The surface this antibody Fv covers on the DUF2849 domain-containing protein of Neokomagataea is a patchwork of loops, strand segments and short stretches of helix, rich in glutamate and dotted with arginine. All structures and outcomes here are a model's unverified predictions, not measurements.

Target: MKRALRVGAGEGVVITANRLLDGAIVWLAADDIWLTRMQRANVFEPEAAVERVSALQSRAQSDGVVGIYEIAVRPEETGPMPVTMRERIRAFGPTVHPQFAYTAQEGVGA

Starting binder: VH: EVQLVQSGRGLVRPGGSLRLSCAASGFTFSDYAMSWVRQGPGMGLEWVSTISTGGRDIYYVDSVKGRFTISRDNSKDTLFLHMTSLRAEDTAVYYCAKNPFRNSPLQAWSSWGQGTLVTVSS VL: DIVMTQSPSTLSASVGDRVTITCRASQSIGDDLAWYQQKPGKAPKLLMYKASTLHTGVPSRFSGSGSGTEFTLTISSLQTDDFATYYCQKISWKNPTFGPGTKVEIK

Predicted complex (target, then binder):
């Protein structure tokens, strides 16, 4: 069952997954490659991301990723900022100052 | 320091064509959406066109659709606007502008070029 | 299509005055609003986005408020550098639009 994503005004969407080989958290970049840095993630308008996630599911095995899903972000000058605390921790790790956090962590995909 | 340096002014007859360029420096050009915004004589600002980081998504204001083509060359850090079938109402100063949001086409503009005057008159 | 309007069209003020400029959207746009300053012969300069988030380097005498359909830009104590035309802009994924501008002149 597809998870309903709530996207507020002025929020975009990024697409994330886990790399199968090492479990690393990855984000879809503008050239459709999977990168470990959230700052490089392509931000989609909400409706555009739905079609992209569908297409990426059929490529998951060849891309070597699992658990492809979308998250809401606010576009910021430093890069996309996840809206929820869970996704901020997943992207940046537990820290008092997110700007100093790692851009990716190993984790269990959805 | 972000810099956007635009091509010089253009004078064109109605129905003519012109290509504007905008050379970028001081930032990773390929990480940002880029736009053209124009301002007619004594007029306010009007957004013209936007191109996404990789060129995948392109948007135009209705009045220029089919006549103007935005493009970018990320290997040369350059933005272009190819204008054809020019009309008197296209007379304006054209600004290139940088989106402030990394890898996002949500349209706002943090840095602007110096402007290029395009005059369309017989 | 969302129409942006601004009031007043022109405002005369003295150095030190508190200045307030209003922008209205024909439909709700949440907080998707930017403000720009433009001086004659110069490109616009971003002041703030998301209705109230100051862009880097903008003096703290500038502030923004509002959401939905009505927004204000406030200059708490006008300085000589602030005489300019101010534009609001609907931030958008596909079809951003500007307000018609408010000119702030020396009294």
């Amino acid at each position: 069952m597809k998870r309903a994503l709530r996207v507020g005004a002025g929020e975009g969407v990024v697409i994330t997954a886990n790399r199968l080989l090492d479990g690393a958290i990855v984000w879809l970049a503008a050239d459709d490659i999977w990168l470990t840095r959230m700052q490089r993630a392509n931000v989609f308008e909400p409706e555009a991301a739905v079609e992209r996630v569908s297409a990426l599911q059929s490529r998951a095995q060849s891309d070597g990723v699992v658990g492809i899903y979308e998250i809401a972000v606010r576009p910021e000058e430093t890069g996309p900022m996840p809206v929820t605390m869970r996704e901020r921790i997943r992207a940046f790790g537990p820290t008092v100052h997110p700007q100093f956090a790692y851009t990716a962590q190993e984790g269990v995909g959805a | 320091e972000v810099q956007l340096v635009q091509s010089g002014r253009g004078l064109v007859r109605p129905g003519g064509s012109l290509r504007l360029s905008c050379a970028a420096s001081g930032f990773t050009f390929s990480d940002y959406a880029m736009s053209w915004v124009r301002q007619g004589p004594g007029m306010g600002l009007e957004w013209v066109s936007t191109i996404s980081t990789g060129g995948r998504d392109i948007y135009y204001v209705d009045s220029v659709k089919g006549r103007f083509t935005i493009s970018r060359d990320n290997s040369k850090d350059t933005l272009f606007l190819h204008m054809t079938s020019l009309r008197a109402e296209d007379t304006a100063v054209y600004y290139c502008a940088k989106n402030p949001f990394r890898n996002s086409p949500l349209q706002a503009w943090s840095s602007w070029g110096q402007g290029t005057l395009v005059t369309v008159s017989s | 299509d969302i129409v942006m309007t601004q009031s007043p069209s022109t405002l005369s003020a003295s150095v030190g005055d508190r200045v307030t400029i209003t922008c209205r959207a024909s439909q709700s746009i949440g907080d998707d609003l930017a403000w720009y300053q433009q001086k004659p012969g110069k490109a616009p300069k971003l002041l703030m986005y998301k209705a109230s988030t100051l862009h880097t380097g903008v003096p703290s005498r500038f502030s923004g408020s509002g959401s939905g359909t009505e927004f204000t830009l406030t200059i708490s104590s006008l300085q000589t550098d602030d005489f300019a035309t101010y534009y609001c802009q609907k931030i958008s994924w596909k079809n951003p639009t500007f307000g018609p501008g408010t000119k702030v002149e020396i009294k």

Numbering runs sequentially along each chain. Each mutant is built on, and compared with, the best design so far, called the reference.

True or false: heavy-chain p.Phe101Val + p.Asn103Gln + p.Leu106Ile with light-chain p.Thr56Lys would raise predicted affinity.

Result: False; predicted affinity falls sharply. In the reference, heavy-chain Phe101 and Leu106 rest against target Pro75, while Asn103 hydrogen-bonds to the backbone of target Gln39 and Val43. The mutant cannot be placed reliably, perhaps because so much of CDR-H3 changes shape at once.

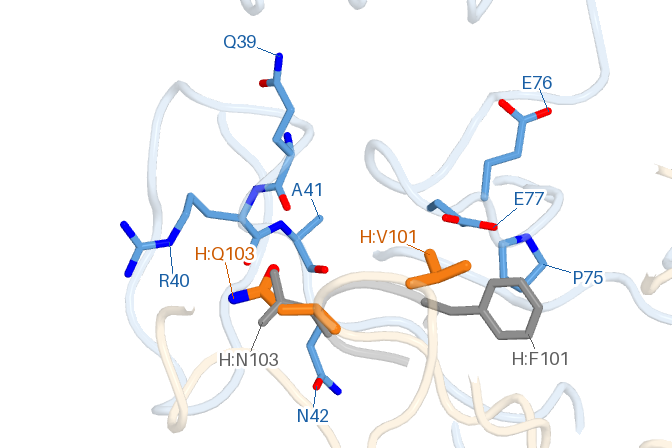
Heavy-chain p.Asn103Gln + p.Phe101Val overlaid on the reference pose near target Gln39 and Pro75, with old side chains gray, new ones orange and target residues blue. The close-ups each come from a single predicted structure, whose polar contacts are dashed; the text counts only contacts that most of the models share.

Could heavy-chain p.Leu106Asn with light-chain p.Thr56Val strengthen modelled binding?

Result: No, it likely weakens binding greatly, and the pose becomes uncertain. Light-chain Thr56 only grazes target Glu77, so the likelier cause is a polar amide replacing the leucine against target Pro75.

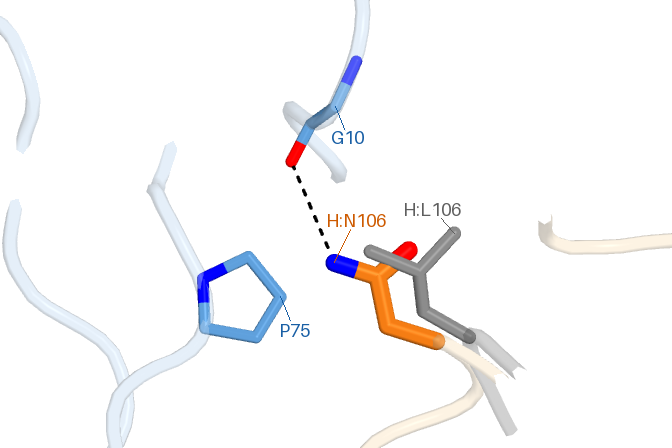
Heavy-chain p.Leu106Asn near target Gly10 and Pro75.

Keep, cut or indifferent: heavy-chain p.Asn103Gly with light-chain p.Asp32Thr?

Result: Keep; predicted binding improves, making this the reference. Heavy-chain Gly103 gives up the bond to target Gln39 but retains the backbone pairing with Val43. Light-chain position 32 trades a hydrogen bond to target Gly10 for contact with Ala9, and light-chain Trp93 reaches target Pro46. Shedding a negative charge may help near this acidic surface.

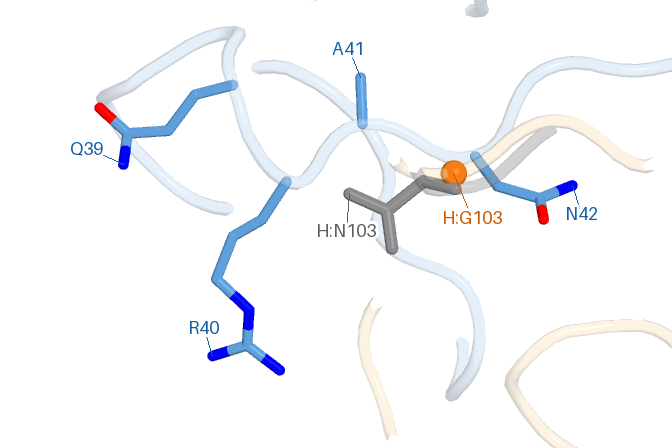
Heavy-chain p.Asn103Gly beside target Gln39 to Asn42.

Would heavy-chain p.Ser104Phe with light-chain p.Ile29Tyr be expected to bind better or worse than the reference?

Result: Much worse, by prediction. Heavy-chain Ser104 sits between target Val43 and Pro75. Phenylalanine also reaches target Glu11, Gly12, Val73 and Arg74, but its CDR-H3 neighbors lose Glu77, Gln39 and the Val43 backbone bond, suggesting that the ring displaces the loop. Light-chain Tyr29 finds no lasting partner.

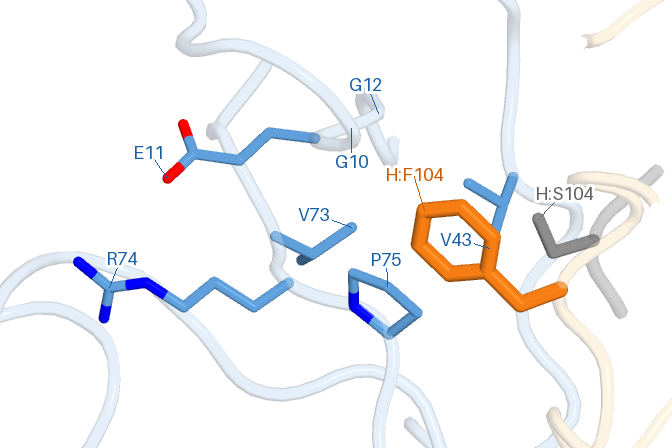
Heavy-chain p.Ser104Phe among target Gly12, Val43 and Pro75.

How would modelled binding shift with heavy-chain p.Arg102Lys + p.Gly103Arg + p.Ser104Arg and light-chain p.His55Tyr?

Result: It would likely weaken drastically, with no dependable pose. Arginines may overcrowd the place where small residues lay against target Val43. The mutant also alters the binder's contact with target Gln39 and replaces light-chain His55, a hydrogen-bond partner of target Glu77.

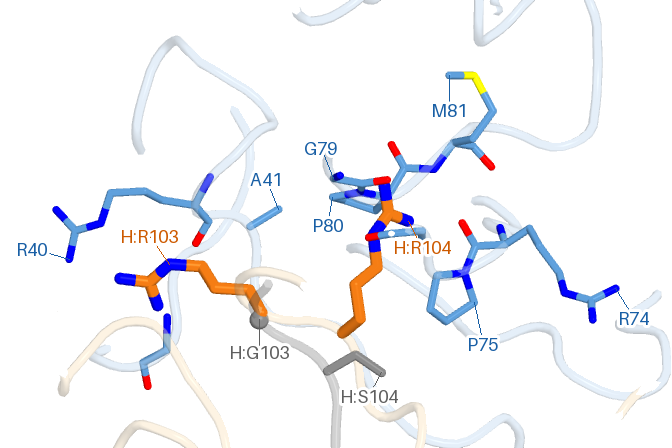
Heavy-chain p.Ser104Arg + p.Gly103Arg overlaid on the reference pose near target Arg40, Arg74 and Pro75.

Gain, loss or no change from heavy-chain p.Ser104Arg with light-chain p.Ile29Arg?

Result: A large predicted loss, and the model cannot settle on a complex. Light-chain Ile29 only brushed target Ala9, so suspicion falls on heavy-chain position 104, where arginine would bring bulk and charge close to target Arg74.

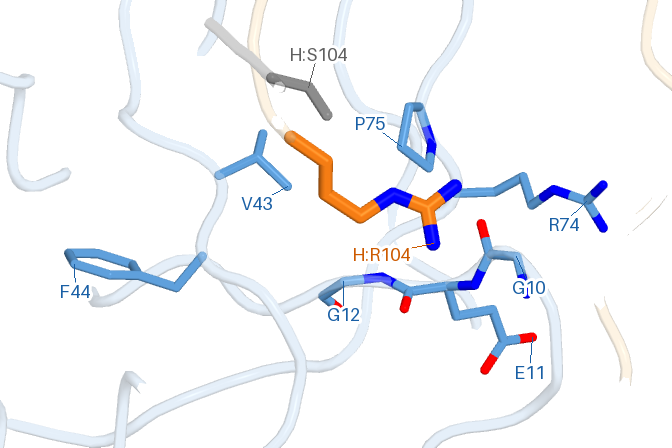
Heavy-chain p.Ser104Arg overlaid on the reference pose near target Val43, Arg74 and Pro75.

True or false: heavy-chain p.Phe101Tyr + p.Gln107Asn would raise predicted affinity.

Result: True; predicted affinity rises, and both mutations join the reference. The tyrosine ring lies on target Pro75 and Glu76 as phenylalanine did, and neither residue at heavy-chain 107 holds a steady contact. The contacts do not explain the gain.

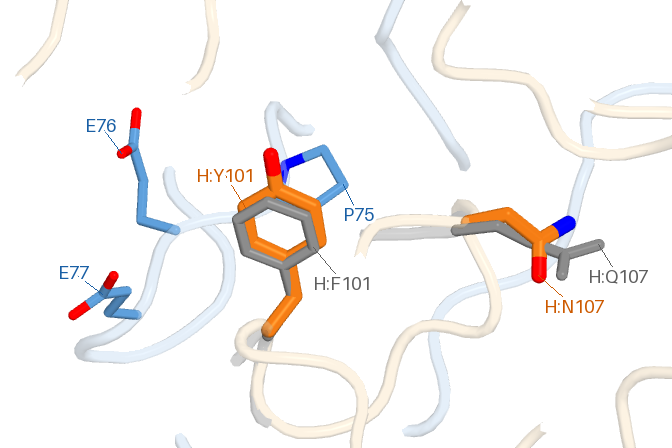
Heavy-chain p.Phe101Tyr + p.Gln107Asn with target Pro75, Glu76 and Glu77.

Could heavy-chain p.Tyr59Gln + p.Ser104Thr + p.Leu106His with light-chain p.Thr56Ile strengthen modelled binding?

Result: No, it likely weakens binding severely, leaving the placement in doubt. Heavy-chain Tyr59 lay against target Glu45, and Leu106 against target Gly10 and Pro75. Both give way to more polar residues while position 104 gains a branch, so no single culprit emerges.

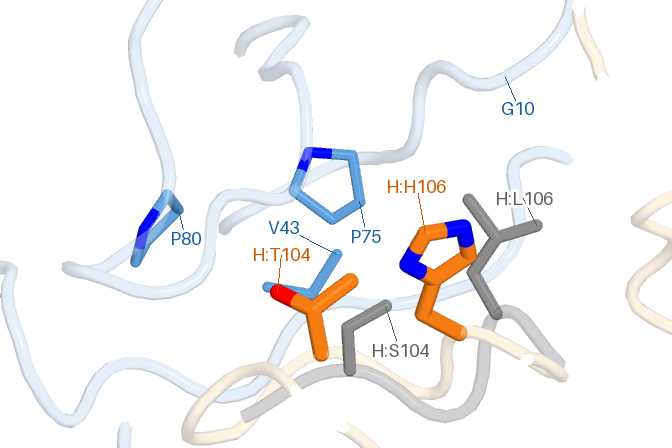
Heavy-chain p.Ser104Thr + p.Leu106His overlaid on the reference pose near target Gly10, Val43 and Pro75.

Keep, cut or indifferent: heavy-chain p.Thr28Trp with light-chain p.Asp31Phe?

Result: Cut; predicted binding worsens. Light-chain Asp31 formed a salt bridge with target Arg74, which phenylalanine cannot replace, and light-chain Lys50 loses that arginine too. Neither new ring engages the target, and a new backbone bond from heavy-chain Arg102 to target Glu76 apparently fails to compensate.

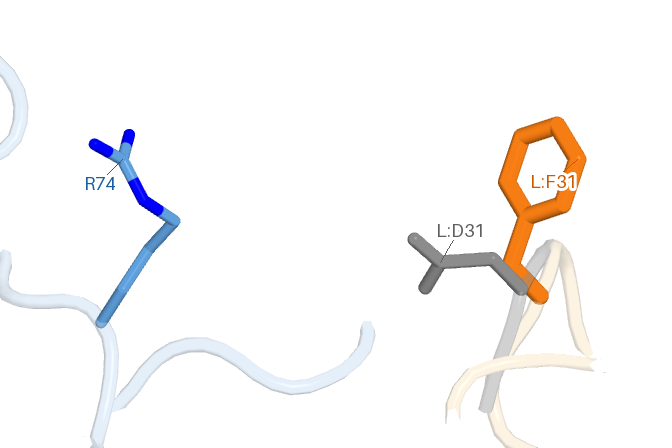
Light-chain p.Asp31Phe beside target Arg74.

Would heavy-chain p.Gly103Asn with light-chain p.Thr32Ala be expected to bind better or worse than the reference?

Result: Worse, by prediction. Heavy-chain Asn103 recovers its bond to target Gln39 and light-chain Ala32 still touches target Ala9, but light-chain Trp93 slips off target Pro46. Threonine may support that part of the interface better than alanine.

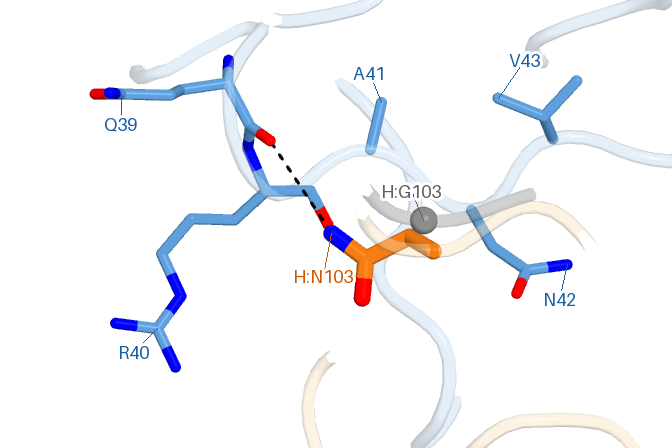
Heavy-chain p.Gly103Asn beside target Gln39 to Val43.

How would modelled binding shift with heavy-chain p.Gly103Asn and light-chain p.Trp93Phe?

Result: It would probably stay about level, so the reference stands. Light-chain Phe93 loses tryptophan's hydrogen bond to target Glu11 and its contact with Phe44, yet covers the rest of the patch. Heavy-chain Asn103 keeps the backbone pairing with target Val43. This hints that alanine caused the previous mutant's decline.

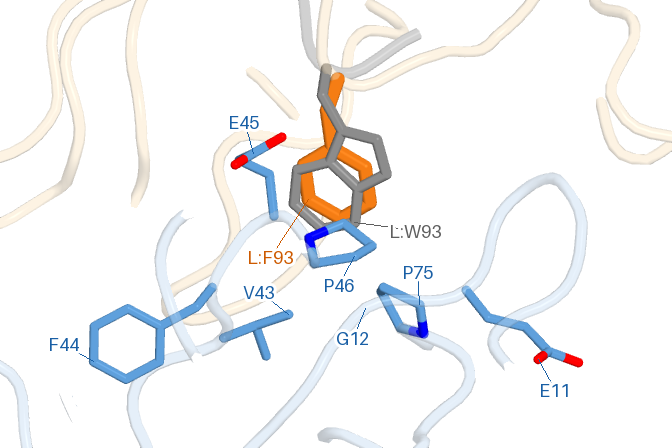
Light-chain p.Trp93Phe against target Glu11, Gly12 and Val43 to Pro46.

Gain, loss or no change from heavy-chain p.Thr53Trp + p.Gly103Asp + p.Leu106Phe with light-chain p.Asp31Phe?

Result: A steep predicted loss, without a trustworthy pose. The salt bridge partner of target Arg74 is removed again. Heavy-chain Asp103 might also repel backbone oxygens near target Gln39, and Phe106 might crowd target Pro75.

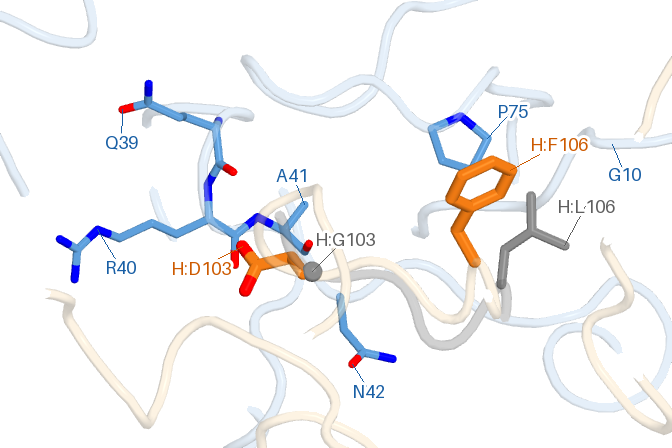
Heavy-chain p.Leu106Phe + p.Gly103Asp overlaid on the reference pose near target Gly10, Gln39 and Pro75.

True or false: heavy-chain p.Ser104Tyr + p.Pro105Ser would raise predicted affinity.

Result: False; predicted affinity plunges. Tyrosine adds contact with target Pro80 and a hydrogen bond to the Arg74 backbone, while Ser105 loses proline's faint touch on target Val43. Meanwhile heavy-chain Arg102 leaves target Gln39, heavy-chain Leu106 leaves target Pro75, and the light-chain Asp31 salt bridge breaks. Again, a ring here seems to unseat other contacts.

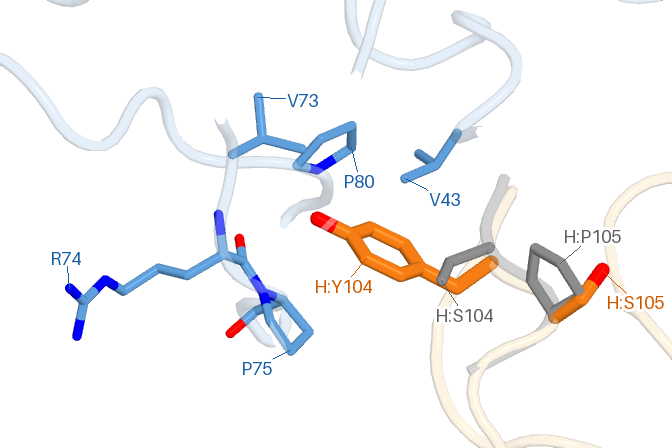
Heavy-chain p.Ser104Tyr + p.Pro105Ser near target Val43, Arg74, Pro75 and Pro80.

Could heavy-chain p.Thr53Val with light-chain p.Trp93Lys strengthen modelled binding?

Result: No, it likely reduces binding greatly, and no clear pose remains. Heavy-chain Thr53 is peripheral, whereas light-chain Trp93 spans target Glu11, Gly12 and Val43 to Pro46. Despite the nearby glutamates, a flexible lysine probably cannot replace that broad, flat face.

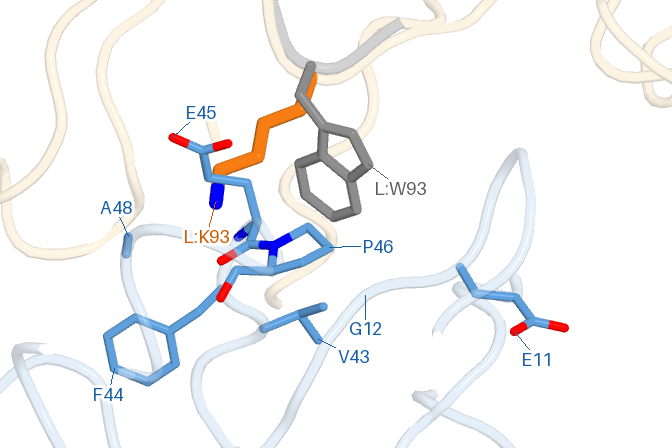
Light-chain p.Trp93Lys overlaid on the reference pose near target Glu11, Val43 and Glu45.

Keep, cut or indifferent: heavy-chain p.Pro100Leu + p.Arg102Leu + p.Gly103Asn with light-chain p.Trp93Phe?

Result: Keep; predicted binding improves, and this becomes the reference. Heavy-chain Leu102 removes a positive charge near target Arg40, retains Gln39, adds Thr78 and Gly79, and forms a backbone bond with Glu76. Heavy-chain Leu100 stays on target Glu77, Asn103 bonds to target Gln39 and Val43, and light-chain Phe93 covers tryptophan's patch. The last two mutations were neutral together earlier, so the leucines probably supply the gain.

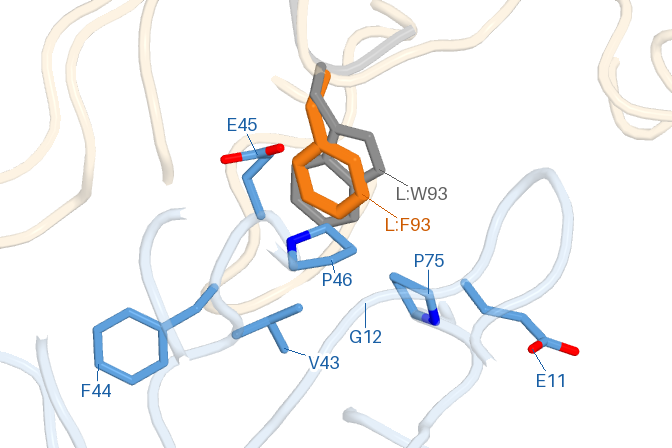
Light-chain p.Trp93Phe against target Gly12, Val43, Phe44 and Pro46.

Would heavy-chain p.Tyr101Phe with light-chain p.Phe93Trp be expected to bind better or worse than the reference?

Result: Neither; the prediction is about the same, and the reference stays. Heavy-chain Phe101 holds target Pro75 and Glu76. Light-chain Trp93 adds target Pro75, while neighboring Lys94 stops leaning on target Glu45. Either ring seems acceptable at each position.

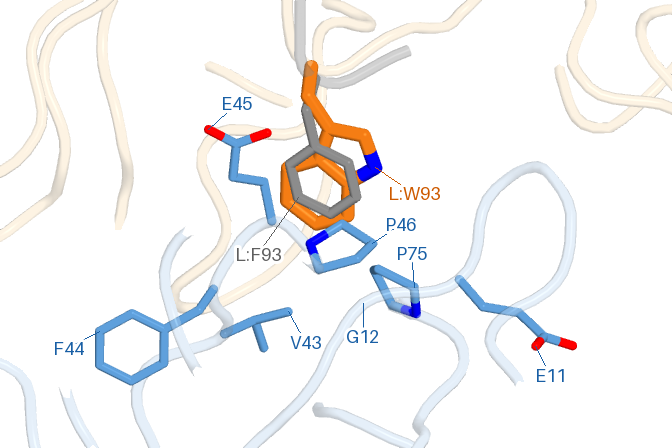
Light-chain p.Phe93Trp near target Val43, Glu45 and Pro75.

How would modelled binding shift with heavy-chain p.Thr53Arg and light-chain p.Tyr49Trp + p.Phe93Leu + p.Lys94Pro?

Result: It would likely weaken sharply, with the pose unresolved. The light chain gives up the Tyr49 hydroxyl that bonded to target Glu77, the ring at 93, and the Lys94 salt bridges to target Glu45 and Glu47. Any of these could matter.

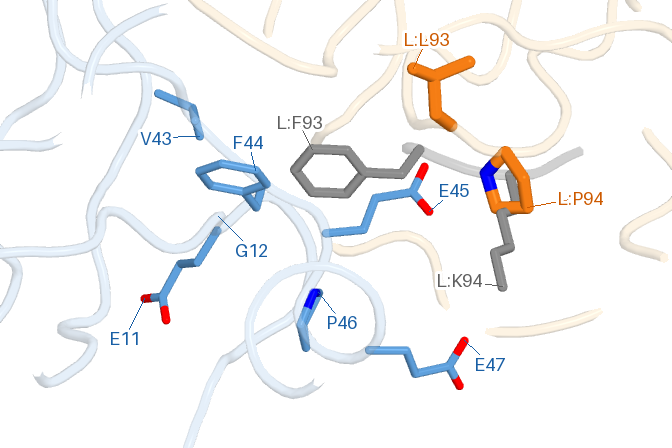
Light-chain p.Phe93Leu + p.Lys94Pro near target Val43, Glu45 and Glu47.

The best design overall carries heavy-chain p.Pro100Leu + p.Phe101Tyr + p.Arg102Leu + p.Gln107Asn and light-chain p.Asp32Thr + p.Trp93Phe, with heavy-chain 103 back at asparagine. Its interface is confidently modelled, and it is predicted to bind far better than the start.

Final binder: VH: EVQLVQSGRGLVRPGGSLRLSCAASGFTFSDYAMSWVRQGPGMGLEWVSTISTGGRDIYYVDSVKGRFTISRDNSKDTLFLHMTSLRAEDTAVYYCAKNLYLNSPLNAWSSWGQGTLVTVSS VL: DIVMTQSPSTLSASVGDRVTITCRASQSIGDTLAWYQQKPGKAPKLLMYKASTLHTGVPSRFSGSGSGTEFTLTISSLQTDDFATYYCQKISFKNPTFGPGTKVEIK

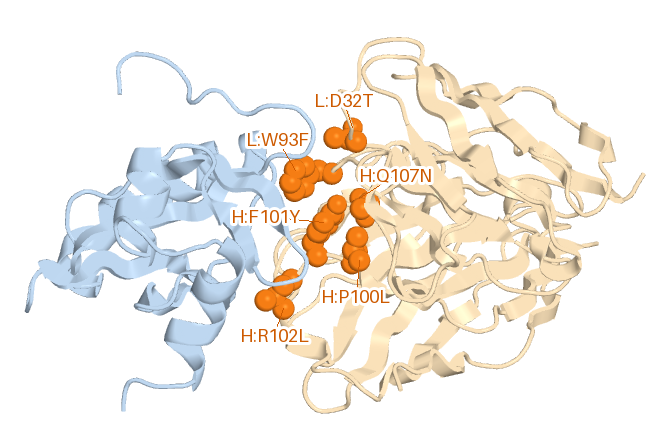
The final complex, with the target pale blue, the binder pale orange and side chains that differ from the start as orange spheres.

What does this target want? The predictions favor a CDR-H3 fitted closely around target Val43 and Pro75: on the heavy chain, an aromatic ring at 101, leucines at 100, 102 and 106, asparagine or glycine at 103, and a small serine at 104. On the light chain they favor threonine at 32 and phenylalanine or tryptophan at 93. Polar anchors surround this core: light-chain Asp31 with target Arg74, Tyr49 with Glu77, Lys50 with Glu76 and Lys94 with Glu45 and Glu47, plus heavy-chain Arg56 with target Asp32.

The predictions argue against enlarging heavy-chain 104, replacing heavy-chain Leu106, or removing the light-chain 93 ring or Asp31 charge, although each was tried only alongside other mutations. Extra contacts at one position appear to be a poor trade when they dislodge those around it.